# Editing a minibinder against a Streptomyces DUF2690 protein

The target is a DUF2690 domain-containing protein from Streptomyces, possibly a single domain of it.

Target sequence: MMSNRRPGGALAAGLIAAAATSAFSHPAQAAPEAAPKAPAQAPVTCYATSCHGLDPIETHCVDDAVTIDDATLDGRIVRLRYSAECRAAWAQLWFGKPDDRAYVRTEEDGHLVAVTSVTVRPWDGNSVYTPMVNDKDLKAKACLELPPDSDTACTIFY

Starting binder: MKTFQELFLEIMKAGKRPDPEAEEAMLEIIAELMKRPLDKEEYDTLGELLEMIDHENGTGVLSAEFERLRQ

Modelled complex:
């Protein structure tokens, strides 16, 4: 249940799978003497293909993200999110109801390259988001899909 | 009269980039929404959107006004 469905509460980055990559837990963390982190953000931890399937909050790709477009259907709103630092995209769905699906797909020359998705669950908050896809030199769009008839709305490609 | 979702979408569109005129428009929409008897879900969802926009635009203006109007 790890937070890939966490809505834009940008602060979830604190929970590293409890695994606290033990090998990295250095003392006092030299980082602390760094300037206050607002707005000094941690560097991104992936780029393009290495972002695929990763969480935009945990990778810090969310820190420079912009919304390219949104689409609506039956009271739901899906947004296409893009990070230039990461060259990656993801979808964010607002007002989803259980079993609604959001996804982001990339294409190259009209051919499908990748898709990531999220399905809304009863315990999700006000929004959910997908894992990222690589969007370097590709075109991405975000879509929402409503059960049972799979009615769909999508953003433009970016 | 526009619905909550319609006004929410207007805020989302206006907040795509930092723009003083868009900021003023969003503050007016927030004021209109906060006059309504919002339920808990609407209230929490609005606050979450405004924090996101403020973060992306490097300000705190929308969240501050939202909290002021809660009082």
């Amino acid at each position: 249940m790890m937070s890939n469905r966490r809505p834009g509460g940008a602060l979830a980055a604190g929970l590293i799978a409890a695994a606290a990559t033990s090998a990295f837990s250095h003392p006092a963390q030299a980082a602390p003497e760094a300037a206050p982190k607002a707005p000094a953000q941690a560097p991104v931890t992936c780029y393009a293909t290495s972002c695929h399937g990763l969480d935009p909050i945990e990778t810090h790709c969310v820190d420079d993200a912009v919304t390219i477009d949104d689409a609506t259907l039956d009271g739901r709103i899906v947004r296409l999110r893009y990070s230039a630092e990461c060259r990656a995209a993801w979808a964010q769905l607002w007002f989803g109801k259980p079993d609604d699906r959001a996804y982001v797909r990339t294409e190259e020359d009209g051919h499908l390259v990748a898709v990531t998705s999220v399905t809304v669950r009863p315990w999700d908050g006000n929004s959910v988001y997908t894992p990222m896809v690589n969007d370097k030199d590709l075109k991405a769009k975000a879509c929402l899909e409503l059960p049972p008839d799979s009615d769909t709305a999508c953003t433009i490609f970016y | 009269m526009k619905t909550f979702q319609e006004l929410f979408l207007e805020i989302m569109k206006a907040g795509k980039r930092p723009d003083p005129e868009a900021e003023e428009a969003m503050l007016e929409i927030i004021a209109e929404l906060m006059k309504r008897p919002l339920d808990k879900e609407e209230y929490d969802t609005l606050g979450e959107l405004l924090e996101m926009i403020d973060h992306e635009n490097g300000t705190g203006v929308l969240s501050a006004e939202f909290e002021r109007l809660r009082q």

All structures and binding outcomes here are computed predictions, not laboratory measurements.

## Trial 1: Leu9Val

Problem: The starting design has no reliable placement on the target, so Leu9, in the binder's first helix, has no known partner. What does shortening it with Leu9Val do?

Solution: The variant scores below the start, which remains the running best. Its placement is also uncertain, so contacts cannot explain why.

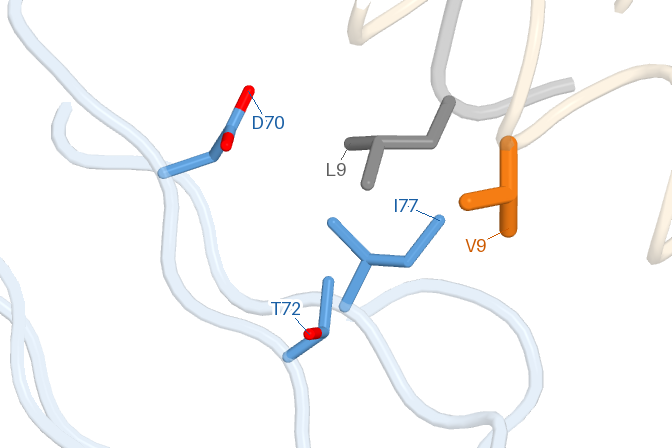
Leu9Val near target Asp70, Thr72 and Ile77, with the old side chain gray, the new one orange and target residues blue. Each close-up shows one of several predicted models, with close polar atoms joined by dashes; a bond that most other predictions lack is treated as absent in the text.

## Trial 2: Gln5Glu + Phe8Ile + Leu9Met + Met12Arg

Problem: These first-helix positions have no established contacts. How does the binder fare with two added charges and two hydrophobic swaps?

Solution: The predicted effect is negative. The binder still finds no dependable site, and no single edit can be blamed.

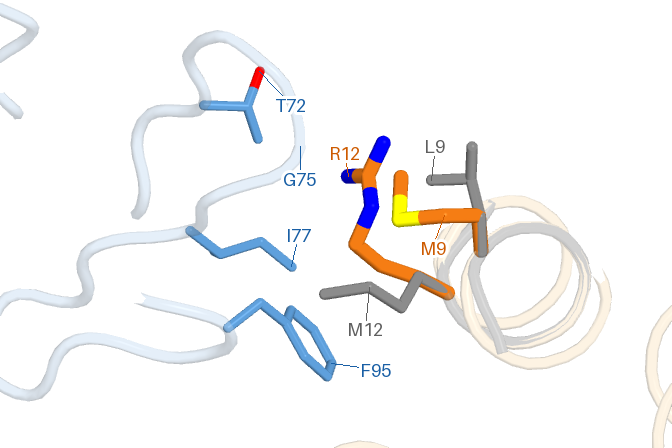
Met12Arg and Leu9Met with target Thr72, Gly75, Ile77 and Phe95.

## Trial 3: Phe4Leu + Leu9Gln + Glu41Pro + Glu56Asp

Problem: Two edits fall in the binder's first helix and two in its third, all without known partners. Does the combination help?

Solution: It is computed to be unfavorable, and docking stays uncertain. Proline can disturb a helix, but its share of the result is unknown.

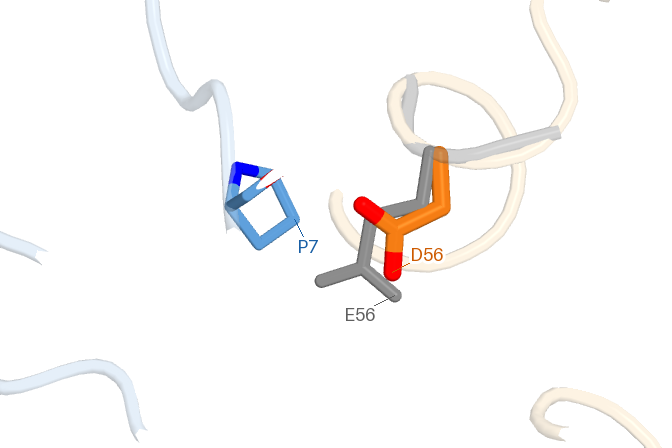
Glu56Asp with target Pro7.

## Trial 4: Asp44Lys

Problem: The binder's Asp44, in the third helix, has no assigned contact. What follows from reversing its charge?

Solution: The design is predicted to bind worse. No trustworthy interface appears to suggest a reason.

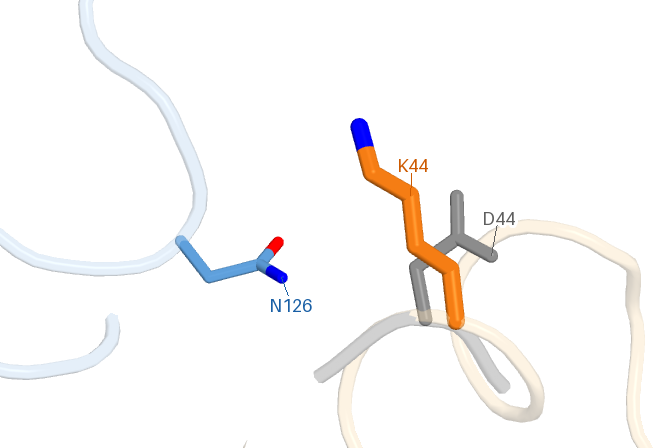
Asp44Lys beside target Asn126.

## Trial 5: Asp44Ser

Problem: What if the same unpaired aspartate becomes a small, neutral serine?

Solution: This too scores below the running best and remains unplaced. Removing the negative charge, like reversing it, is not enough to settle the binder.

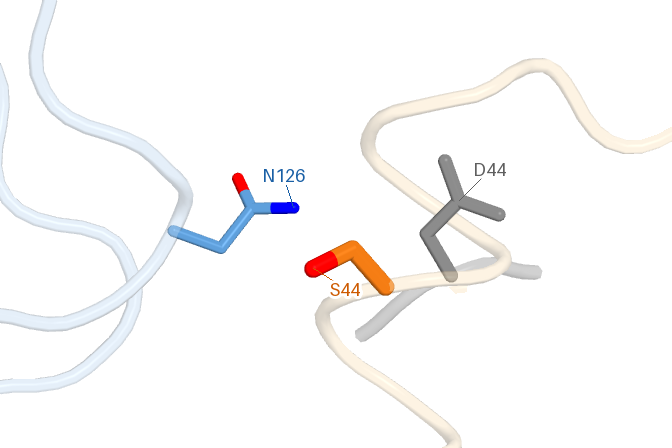
Asp44Ser beside target Asn126.

## Trial 6: Phe4Lys + Gln5Phe + Glu41Asn + Met52Gln

Problem: None of these binder residues has a defined partner. What comes of moving an aromatic ring along the first helix, adding a lysine, and putting two amides in the third?

Solution: The predicted effect is negative. With the complex still unresolved, the result says little about any one edit.

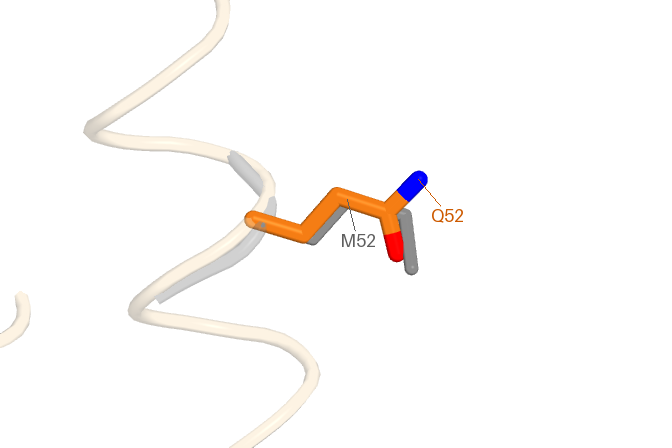
Met52Gln, with no target residue near enough to draw.

## Trial 7: Met12Val

Problem: The binder's Met12, in the first helix, has no known contact. How does a compact, branched valine compare?

Solution: The variant scores above the start and becomes the running best. The binder now has a credible placement, with Val12 resting against target Trp94. Hydrophobic contact with that ring plausibly helps, though it does not explain why methionine fell short.

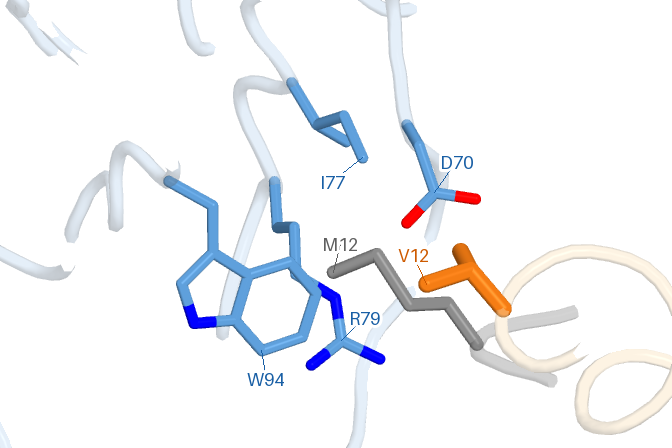
Met12Val with target Asp70, Ile77, Arg79 and Trp94.

## Trial 8: Glu42Arg + Glu51Gln

Problem: In the binder's third helix, Glu42 grazes target Asn126 and Glu51 has no lasting contact. What happens when one turns positive and the other neutral?

Solution: The design is predicted to bind far worse, and its placement becomes unreliable. Such sparse contacts do not explain the loss. The added net positive charge might suit the target's Arg79 and Arg81 poorly.

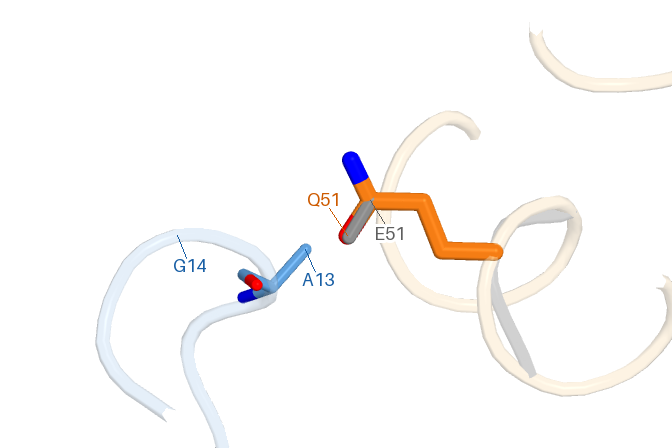
Glu51Gln with target Ala13 and Gly14, the variant overlaid on the earlier pose.

## Trial 9: Glu41Val + Glu48Asp

Problem: The binder's Glu41 brushes target Gly125 and Asn126, while its Glu48 hydrogen-bonds to target Gln92 and Trp94. Can shorter side chains serve in these third-helix positions?

Solution: The modelled interface deteriorates sharply, leaving no convincing placement. Aspartate may lack glutamate's reach, and valine cannot offer a polar side chain to the target loop. Either edit could be responsible.

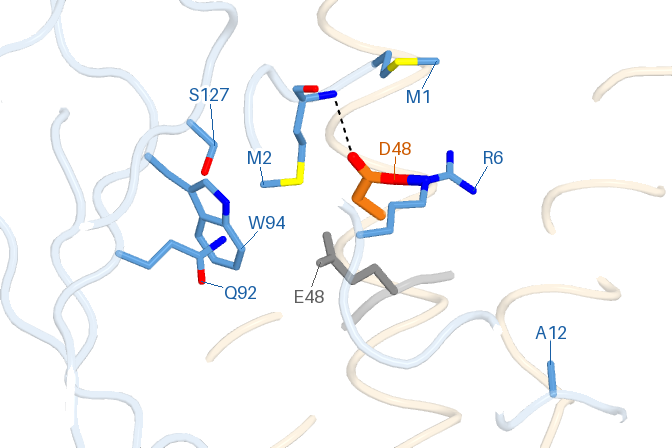
Glu48Asp with target residues including Gln92, Trp94 and Ser127.

## Trial 10: Gln5Ile + Val12Met + Thr45Ala + Met52Gln

Problem: The binder's Gln5 lies against target Phe95, and its Val12 and Met52 against target Trp94. Binder Thr45 touches target Phe95 and Asn126, hydrogen-bonding to the latter. What does changing all four do?

Solution: The modelled interface improves, and all four edits enter the running best. The binder repositions. Ile5 meets target Phe95, and Ala45 keeps threonine's neighbors without the hydrogen bond. The restored Met12 spans target Ile77, Arg79 and Trp94, with a backbone hydrogen bond to Arg79. Gln52 hydrogen-bonds to target Arg79 and Gln92 and leans on Arg81.

Elsewhere, binder Lys16 gains contact with target Thr67, while binder Glu56 loses its packing and backbone bond there. Binder Glu48 gains packing against target Trp94 but loses its bond to Gln92.

Hydrophobic groups by the rings and an amide among polar residues seem well matched, but no edit earns the credit alone. Met12 and Gln52 both appeared in lower-scoring designs, so context probably matters.

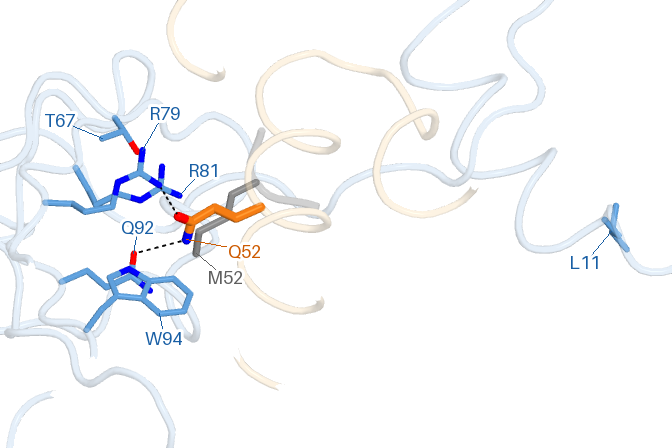
Met52Gln with target residues including Arg79, Arg81, Gln92 and Trp94.

## Trial 11: Asp44Glu + Glu48Leu + Leu49Trp + Glu56Gln

Problem: Along the binder's third helix, Asp44 skims target Asn126, and Glu48 and Leu49 press against target Trp94, with Glu48 also hydrogen-bonding to target Ser127. Binder Glu56 hydrogen-bonds to target Thr67 and forms a salt bridge with Arg81. How does this reworked helix fare?

Solution: It scores far below the running best and cannot be placed reliably. Gln56 cannot form a salt bridge and Trp49 may crowd the target's tryptophan, but these possible causes are not separated.

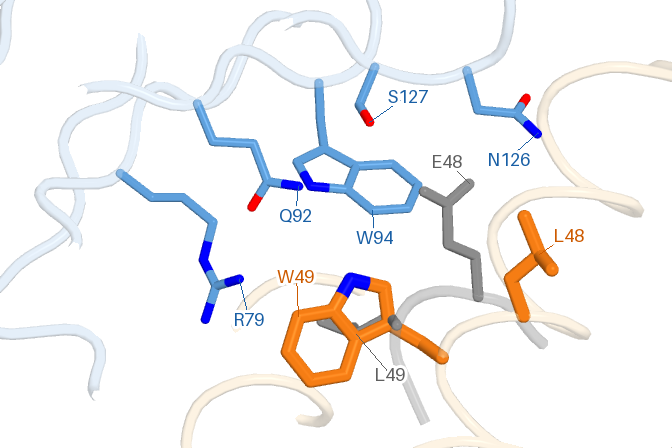
Glu48Leu and Leu49Trp with target Arg79, Gln92, Trp94, Asn126 and Ser127.

## Trial 12: Pro18Arg + Glu48Met

Problem: The binder's Pro18 sits in a loop without a regular partner. Its Glu48 touches target Trp94 and hydrogen-bonds to Ser127. What do arginine and methionine bring?

Solution: The predicted effect is positive, and both are carried forward. Arg18 has no persistent contact. Met48 stays against target Trp94 without the Ser127 bond, and binder Glu41 gains a backbone hydrogen bond to target Asn126. Flexible, nonpolar methionine may suit the ring better than a carboxylate, although Arg18 could contribute indirectly.

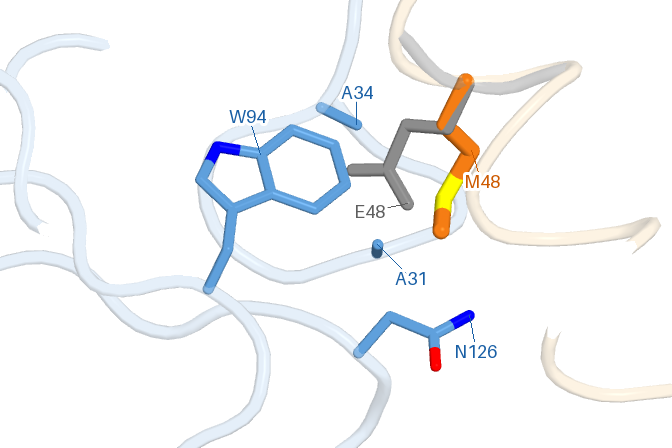
Glu48Met with target Ala31, Ala34, Trp94 and Asn126.

## Trial 13: Phe8Leu + Lys13Gly

Problem: In the binder's first helix, Phe8 nestles against target Ile77, Trp94 and Phe95, while Lys13 has no stable partner. What is the effect of making both smaller?

Solution: The pair is computed to be strongly unfavorable. Leu8 reaches only target Phe95, Gly13 has no partner, and binder Met12 loses its backbone bond to target Arg79. Leucine probably underfills the hydrophobic patch, and glycine may also loosen the helix.

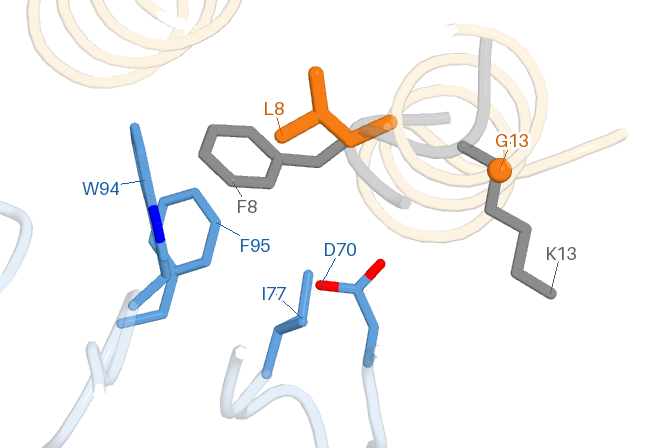
Phe8Leu and Lys13Gly with target Asp70, Ile77, Trp94 and Phe95.

## Trial 14: Glu41Gln

Problem: The binder's Glu41 makes a backbone hydrogen bond with target Asn126. Does it matter if its acid becomes an amide?

Solution: The design is predicted to bind better and becomes the running best. Gln41 keeps that bond and adds another to target Asn126, while binder Glu56 regains its bond to the backbone of target Thr67. The likely advantage is an amide that can both donate and accept hydrogen bonds at glutamate's length.

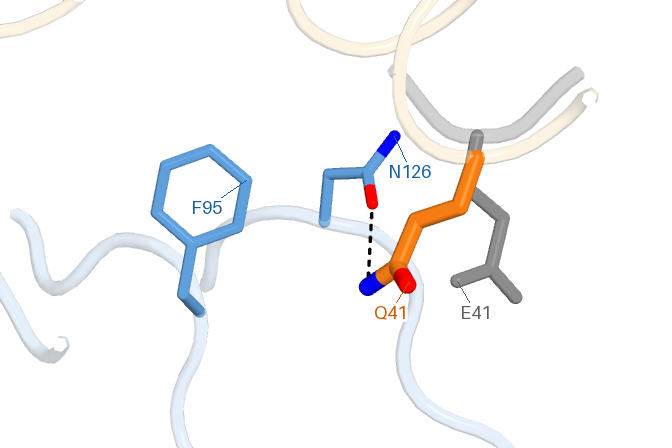
Glu41Gln with target Phe95 and Asn126.

## Trial 15: Gln41Leu + Asp44Thr + His55Ile + Gly58Glu

Problem: The binder's Gln41 hydrogen-bonds to target Asn126, which its Asp44 touches lightly. Binder His55 bonds to the backbone of target Asp63, and Gly58, in a loop, has no regular contact. What do these replacements do together?

Solution: The modelled interface deteriorates greatly, and the placement becomes uncertain. Leucine and isoleucine side chains cannot hydrogen-bond, so polar anchors at both ends of the third helix are plausibly lost. The other two edits may add to this.

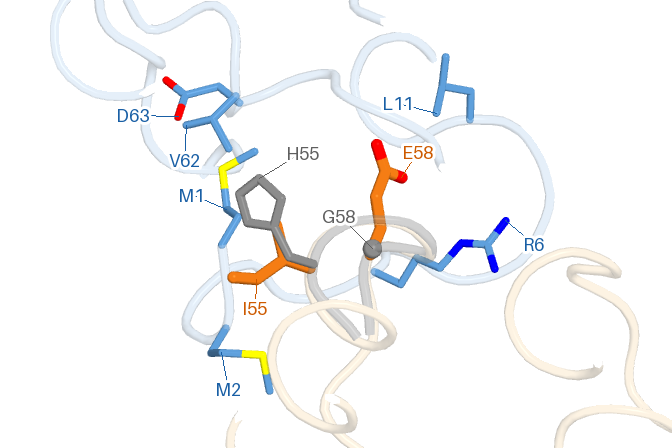
Gly58Glu and His55Ile with target residues including Val62 and Asp63, the variant overlaid on the earlier pose.

## Trial 16: Glu23Ala

Problem: Glu23, in the binder's second helix, makes no sustained contact with the target. What does trimming it to alanine do?

Solution: The variant scores below the running best. Ala23 has no partner either, so the contacts offer no explanation.

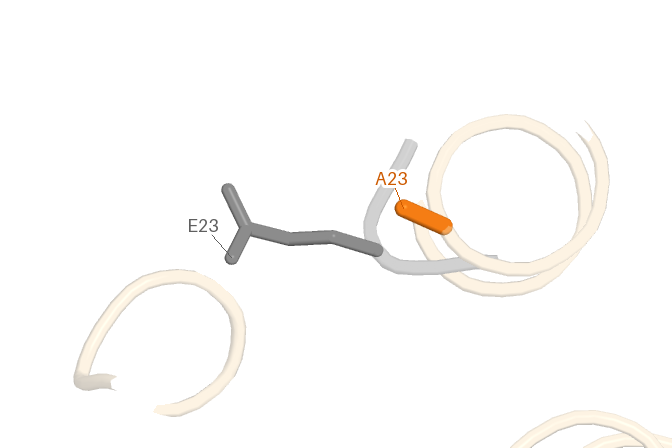
Glu23Ala, with no target residue within drawing range.

## Trial 17: Leu49Phe + Glu51Asp

Problem: The binder's Leu49 lies against target Trp94, and its Glu51 has no fixed partner. How do an aromatic ring and a shorter acid perform?

Solution: The design is predicted to bind much worse. Phe49 touches target Arg79 as well as Trp94, and Asp51 stays unpaired, but the binder moves. Its Gln52 loses target Arg81 and Gln92, and its His55 loses the bond to target Asp63. The larger ring may push the helix out of position, though Asp51 is not ruled out.

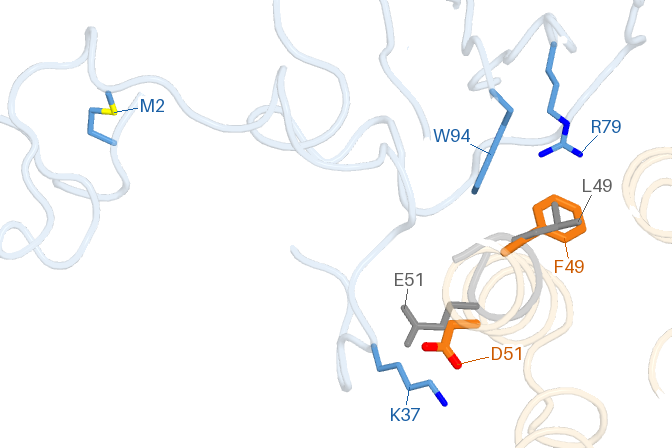
Leu49Phe and Glu51Asp with target Met2, Lys37, Arg79 and Trp94.

## Trial 18: Glu56Gln

Problem: The binder's Glu56 touches target Val66, hydrogen-bonds to Thr67's side chain and backbone, and forms a salt bridge with Arg81. What does the acid-to-amide swap do here?

Solution: The predicted effect is strongly negative. Gln56 retains only the contact with target Val66. Binder Met12 also loses its backbone bond to target Arg79, and binder Lys16 its salt bridge with target Asp70. The carboxylate probably anchors the wider interface: a swap that suits a neutral asparagine partner forfeits the charge pairing with an arginine.

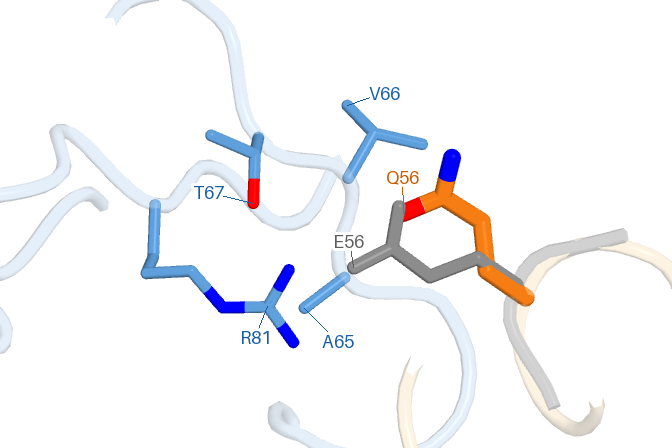
Glu56Gln with target Ala65, Val66, Thr67 and Arg81.

## Trial 19: Met48Trp + Gly58Asn

Problem: The binder's Met48 rests on target Trp94, while its loop residue Gly58 has no consistent contact. What comes of enlarging both?

Solution: The pair is computed to be unfavorable and is not kept. Trp48 still touches target Trp94 and Asn58 finds no partner, but the binder settles differently. The rigid ring may fit less easily than methionine, or the loop may favor glycine's flexibility.

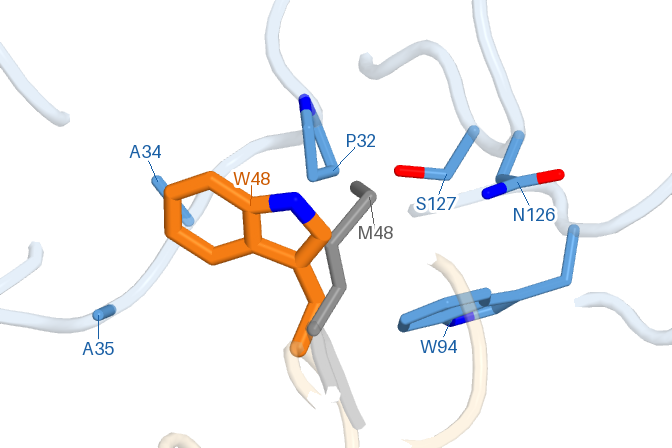
Met48Trp with target residues including Trp94, Asn126 and Ser127.

## The overall best design

The design from trial 14 scores far above the start and has a confidently predicted interface. Its net edits are Gln5Ile + Pro18Arg + Glu41Gln + Thr45Ala + Glu48Met + Met52Gln.

Final binder: MKTFIELFLEIMKAGKRRDPEAEEAMLEIIAELMKRPLDKQEYDALGMLLEQIDHENGTGVLSAEFERLRQ

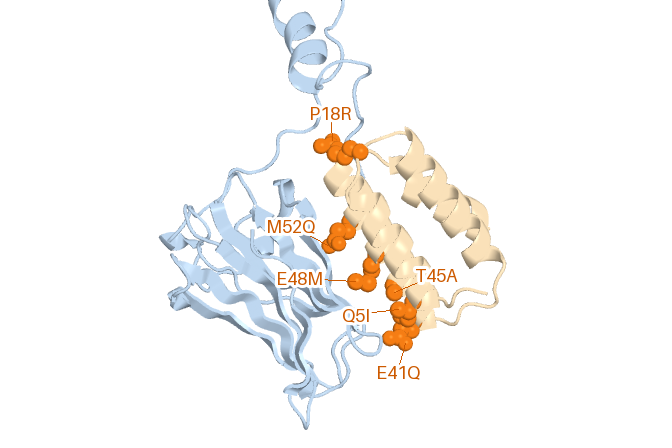
The final complex, with the target pale blue, the binder pale orange and side chains that differ from the start as orange spheres.

## What this target wants from a binder

The predictions favor a hydrophobic center, built from the binder's first and third helices, over target Trp94, Phe95 and Ile77. Binder Phe8 covers both aromatic rings, Met12, Met48 and Leu49 surround Trp94, and Ile5 and the small Ala45 meet Phe95. Binder Leu9 lies against target Thr72 and Ile77.

Around this center, they favor matched polar groups. The clearest evidence, from single edits, supports glutamine at binder position 41 for target Asn126 and glutamate at 56 for target Arg81 and Thr67. Binder Gln52 bonds to target Arg79 and Gln92, binder His55 to the backbone of target Asp63, and binder Lys16 pairs with target Asp69 and Asp70.

The predictions argue most directly against neutralizing binder Glu56. More tentatively, since these edits came in groups, they disfavor shrinking Phe8, placing aromatic rings at 48 or 49, and making 41 or 55 hydrophobic. Even a residue without target contacts, such as binder Glu23, can carry a predicted cost when changed.